Side-chain changes in a nanobody modelled against a copper-binding protein

The target was a copper-binding protein from Pelistega europaea, possibly a single domain of it, and the binder was a nanobody. Every structure and outcome described here came from computation, and none from experiment.

Target sequence: MKTALLVATASLSAVVYAQQQTTIKGEVRRIDLDKGKIAIKQDAVSDFKLPAMTLMYEVNKGLLNGVKAGDKVKFTATQQNNRYIINEIKVDN

Starting nanobody: DVQLQESGGGLVQAGGSLRLSCAASGSTSEIQIMGWWRQAPGKEREFVARIVNGKDTYLADSVKGRFTISIDSAENTLALQMNRLKPEDTAVYYCFAFYDDSYWGQGTQVTVSS

The two are predicted to dock like this:
Amino acid sequence: MKTALLVATASLSAVVYAQQQTTIKGEVRRIDLDKGKIAIKQDAVSDFKLPAMTLMYEVNKGLLNGVKAGDKVKFTATQQNNRYIINEIKVDN
Amino acid sequence: DVQLQESGGGLVQAGGSLRLSCAASGSTSEIQIMGWWRQAPGKEREFVARIVNGKDTYLADSVKGRFTISIDSAENTLALQMNRLKPEDTAVYYCFAFYDDSYWGQGTQVTVSS
């Protein structure tokens, strides 16, 4: 059963995740592996109430294998207390 | 490094107004997002308003129509005009900025008495 949201109900902070997680397409502009940061040029993201911009995301280094500057990517991200966190990312092609 | 300093908090009667300011200093040229969060006693910090690229503004539903966010480009100063204040607006108000990391001020107390 895809009621995977049962995991998202693990805490009341899950309310924030469920309301602010979204799927985005963009182009990788810069990667900072040491800090686990990636800058992605993206169109407006209504779920985050952001215009089109290049936004710096936090990302687990393990998700970045094969991802480089210039790549077009599709990813899921969460907005949490003015933090923008990538949950999954892959090169779009 | 970015340093943020809030000012303009204080005690005000319900129905009144306050204007908060946030001065940014340090490496500020790259900042794209600035705004305000607040934290009432015993509650989690909540979003109030943000401005993106000095232009696009977003407000929380609870303050829409009463609060206005703006930036003074001449002074690199973020402002929050708070009108028609209610006791429920009582909180510590935090300025924030974002570019490569999140930067927060120390907060300024706003107290709205009935």

Residues are numbered sequentially along each chain, not by an antibody scheme. The site comprised target residues F48 to M56, which run from a helix through a loop into a strand, together with K37 and the region from Q79 to Y84.

In the starting nanobody, CDR1 lay against target M53 and T54, and CDR2 covered F48 to P51 and M53. CDR3 reached K37, L55, M56, N82 and Y84, while framework tryptophans met N81 and N82. Each step altered the best design so far, called the parent. Changed positions always belong to the binder.

Step 1 changed R to K at position 50, in CDR2, and relative to the parent the variant was predicted to bind far better. Arginine had hydrogen-bonded to the backbone of target F48. Lysine kept that bond, added another to the K49 backbone and rested against K49, perhaps because its compact amino group fitted the loop better. Elsewhere, binder W37 gained a hydrogen bond to target N82 and binder F47 met K49, while binder I33 and F98 left M53 and M56, respectively. This design became the parent.

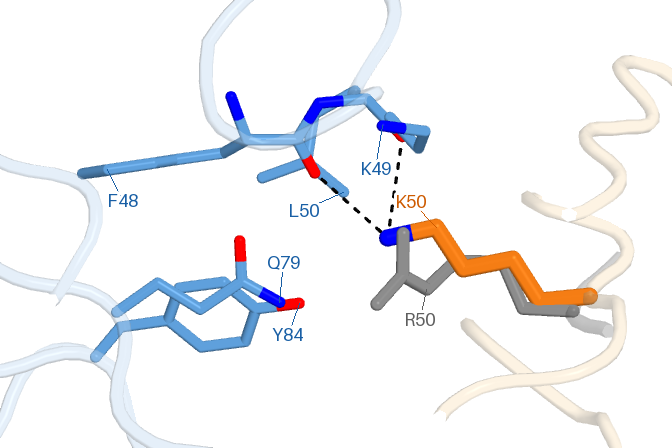
R to K at position 50 beside target F48, K49 and L50, with the old side chain gray, the new one orange and target residues blue. In every panel, a dashed line is a polar contact in that particular model; the discussion ignores those that don't recur across predictions.

Step 2 combined K to S at position 50, Y to T at position 58 and D to G at position 101, and predicted binding fell sharply. No reliable complex emerged. The parent residues had supplied backbone hydrogen bonds, packing along target K49 to P51 and a salt bridge to target K37. Shorter side chains might have forfeited any of these. The parent was retained.

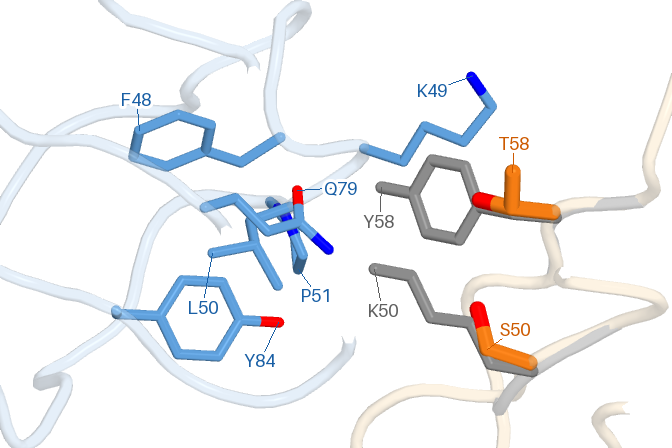
K to S at position 50 and Y to T at position 58, laid onto the parent's pose near target F48 to P51.

With the parent as the baseline, step 3, Q to Y at position 32, K to R at position 50 and F to Q at position 98, greatly lowered predicted affinity. The binder's placement became uncertain. Q32 had touched target M53 and bonded to the T54 backbone, while F98 had lain against target L55 and Y84. Reversing step 1 probably contributed, but the effects were inseparable.

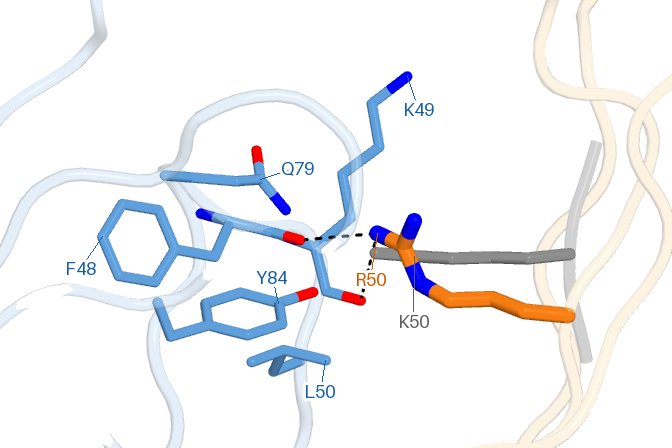
K to R at position 50, with target F48, K49 and L50.

Step 4 paired I to M at position 33 with D to S at position 56, and was expected to bind much worse. No convincing pose was found. I33 had only grazed target L50 and Y84, and D56 had rested on target P51. These modest contacts did not explain so large a loss.

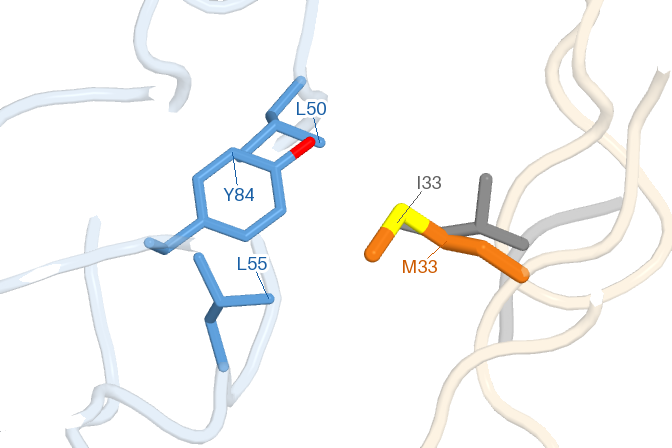
I to M at position 33, with target L50, L55 and Y84.

In step 5, K to M at position 50 with N to W at position 53 was predicted to bind far worse than the parent, and gave no dependable pose. Methionine resembles lysine in shape but cannot donate its hydrogen bonds to the target backbone. Binder N53 had scarcely reached target M53, and tryptophan added considerable bulk there. Either change could have been responsible.

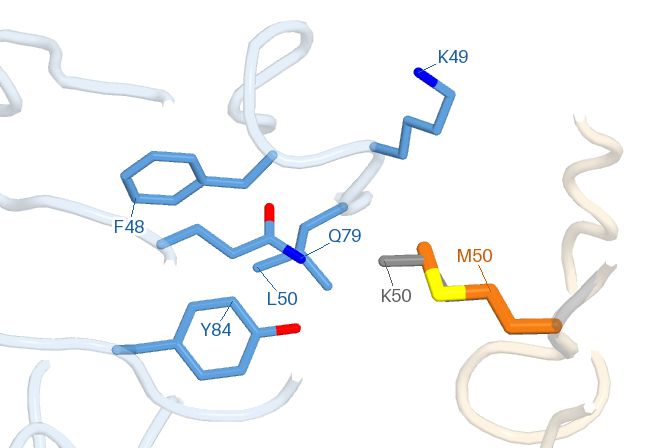
K to M at position 50, laid onto the parent's pose near target F48, K49 and L50.

Step 6 changed only Y to M at position 58, and computed binding dropped steeply. The CDR2 tyrosine had spanned target K49, L50 and P51, whereas the methionine variant could not be placed reliably. A flat ring probably covered this loop better than a flexible chain could.

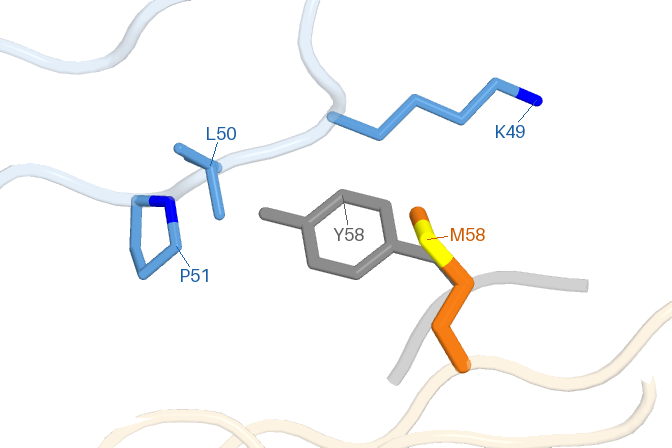
Y to M at position 58, with target K49, L50 and P51.

In step 7, I to L at position 33 and F to Y at position 96 lowered predicted affinity far below baseline, leaving no trustworthy pose. I33 had lightly touched target L50 and Y84, and F96 had pressed against target N82. Shifted branching or an added hydroxyl might have disturbed the fit, but neither was tested alone.

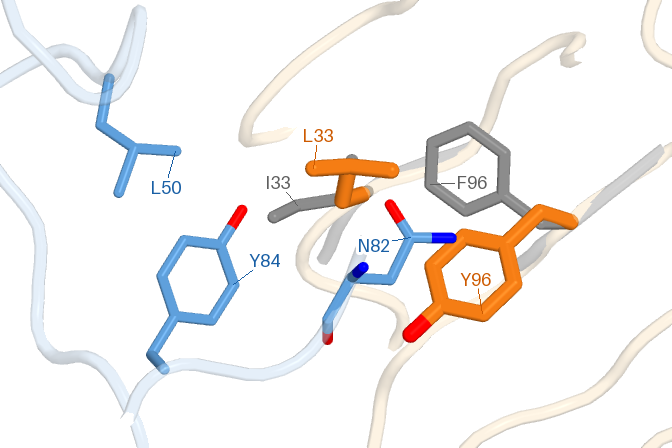
I to L at position 33 and F to Y at position 96, laid onto the parent's pose near target L50, N82 and Y84.

Step 8 brought together K to R at position 50, D to S at position 56 and F to E at position 98, and was expected to weaken binding severely. The complex was poorly defined. Besides giving up the lysine and altering the contact with target P51, it put a charge where a ring had met target L55 and Y84, a plausibly costly exchange.

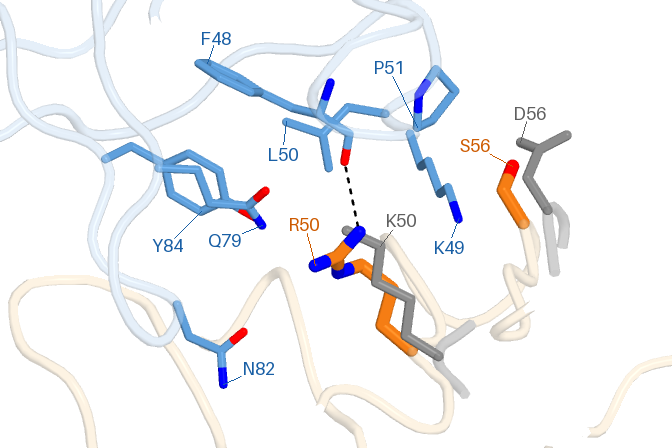
K to R at position 50 and D to S at position 56, with target F48 to P51.

Step 9 changed F to Y at position 98, in CDR3, and was predicted to bind about as well as the parent. The ring kept its contacts with target L55 and Y84, and tyrosine added a hydrogen bond to the M56 backbone. That bond may merely have repaid the cost of removing water from the hydroxyl. Phenylalanine was retained.

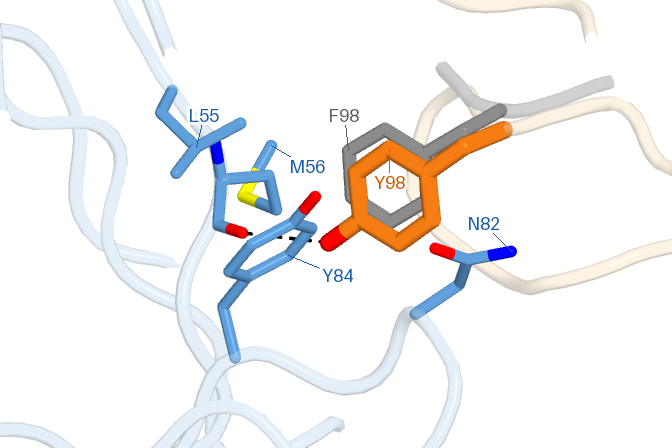
F to Y at position 98, with target L55, M56 and Y84.

In step 10, V to F at position 52 sent predicted binding sharply downward. This CDR2 valine had nestled against target P51 and M53, and with phenylalanine no credible pose remained. The space was probably too small for a ring.

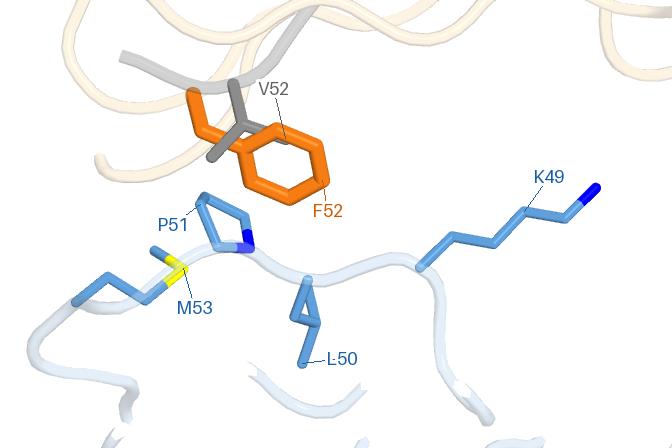
V to F at position 52, with target P51 and M53.

Step 11 coupled V to F at position 52 with Y to M at position 99, and computed affinity fell far below the parent's. The pose was again unresolved. Y99 had only brushed target M56, and replacing it did not rescue the phenylalanine.

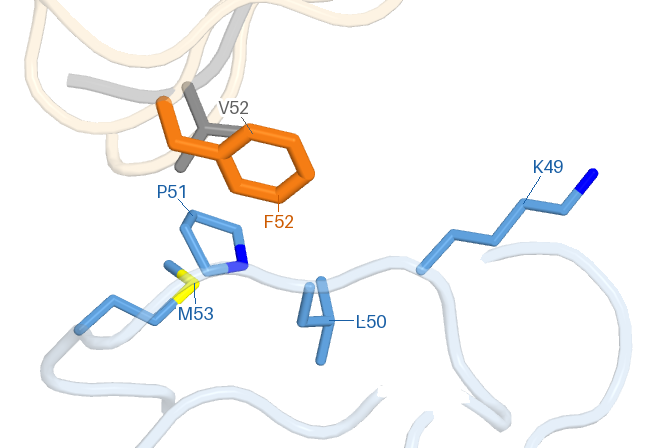
V to F at position 52, beside target K49 to P51 and M53.

Step 12, K to Y at position 50, was expected to worsen binding greatly and yielded no reliable complex. A rigid ring presumably could not reproduce lysine's bonds to the backbone of target F48 and K49. The design from step 1 remained the parent.

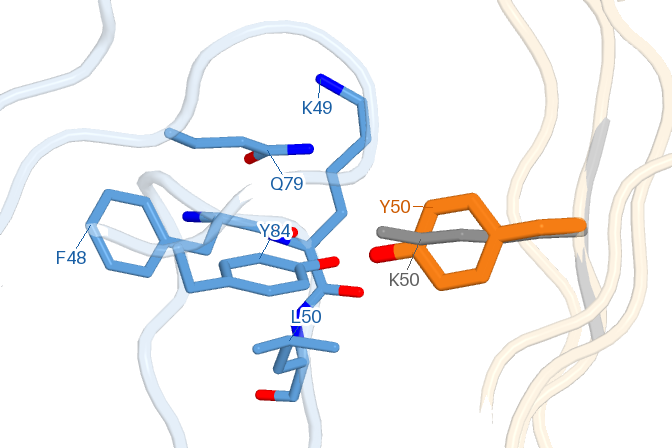
K to Y at position 50, laid onto the parent's pose near target F48, K49 and L50.

Step 13 joined D to Y at position 56 with S to E at position 102, and was predicted to bind better than the parent. Tyrosine rested on target P51, as aspartate had. Glutamate preserved serine's hydrogen bond to the target N82 backbone and added packing against N82 and R83, although binder D101 lost its salt bridge to target K37. A ring against proline and an acid near arginine could each have helped. Both changes were carried forward.

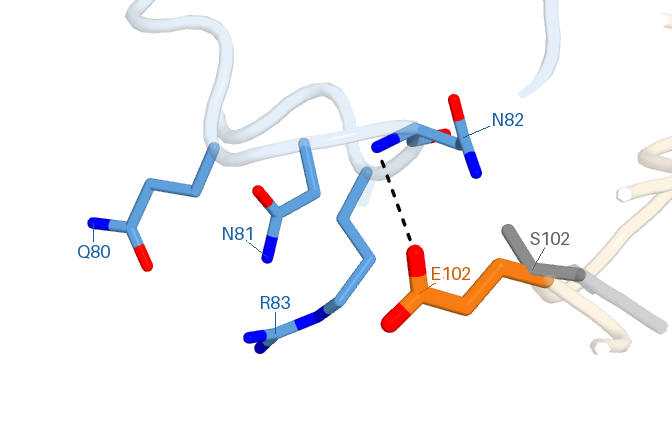
S to E at position 102, with target N81, N82 and R83.

In step 14, Y to F at position 56 and E to K at position 102 reduced predicted binding sharply. Phenylalanine still met target P51. Lysine touched target R83 but lost the bond to N82 and brought two positive charges together. Repulsion was the likelier cause, though the missing hydroxyl was not tested separately. The parent stood.

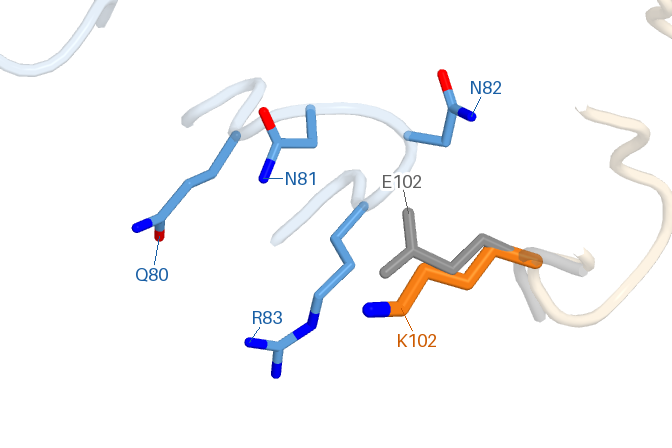
E to K at position 102, with target N81, N82 and R83.

Against the same baseline, step 15, F to M at position 96, D to S at position 101 and E to G at position 102, raised predicted affinity. Methionine kept the contact with target N82. D101 had sat near target E58, a like charge, whereas serine lightly touched target K37. Glycine gave up glutamate's hydrogen bond and packing, only grazing N82. Binder W104 gained contact with target N81, while binder W37 lost its hold on N82. Relieved repulsion may have helped, but no change was isolated. This variant became the parent.

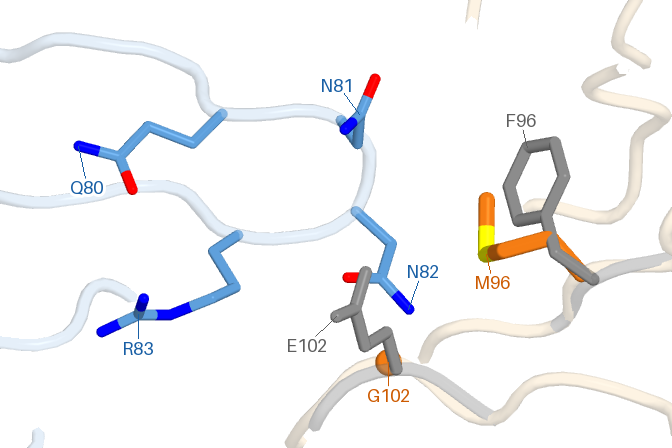
F to M at position 96 and E to G at position 102, with target N81, N82 and R83.

Step 16 changed F to Y at position 98 in the new parent, and was expected to leave binding about the same. Tyrosine kept target L55 and Y84, reached N82 and bonded to the M56 backbone. As in step 9, extra contact brought no evident benefit, and phenylalanine stayed.

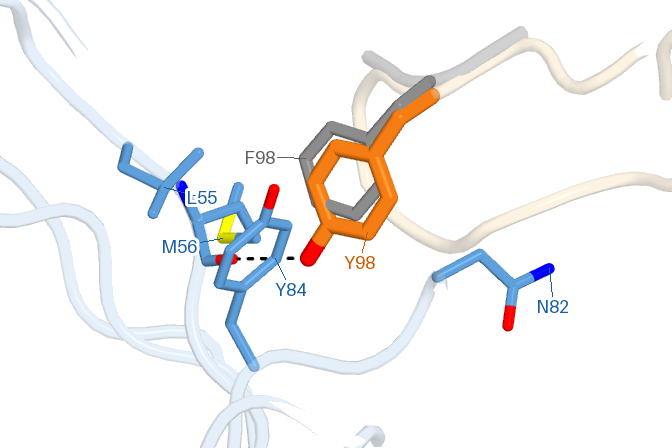
F to Y at position 98, with target L55, M56, N82 and Y84.

The best design was that of step 15, carrying K50, Y56, M96, S101 and G102. Its interface was modelled with confidence, and it was predicted to bind far better than the starting nanobody.

Final nanobody: DVQLQESGGGLVQAGGSLRLSCAASGSTSEIQIMGWWRQAPGKEREFVAKIVNGKYTYLADSVKGRFTISIDSAENTLALQMNRLKPEDTAVYYCMAFYDSGYWGQGTQVTVSS

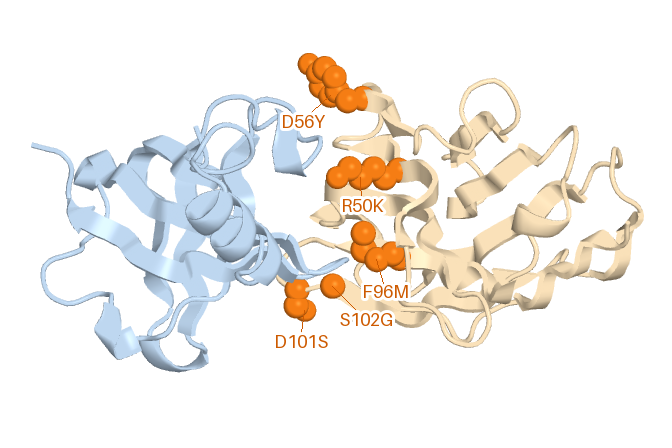
The whole final complex, with the target pale blue, the binder pale orange and side chains that differ from the start as orange spheres.

The predictions favored a binder built closely around the target's K49 to P51 loop: lysine at position 50 to bond to the backbone, a compact valine at 52 and tyrosine across the loop at 58. They also favored an aromatic ring at 98 against target L55 and Y84, with phenylalanine and tyrosine serving about equally. Binder Q32, W37, F47, D100 and W104 supported the interface but were never varied alone. Y56, M96 and small, uncharged residues at 101 and 102 were favored only in combination. The choices to avoid were arginine or tyrosine at 50, phenylalanine at 52, methionine at 58 and, less certainly, like charges near target R83 or E58.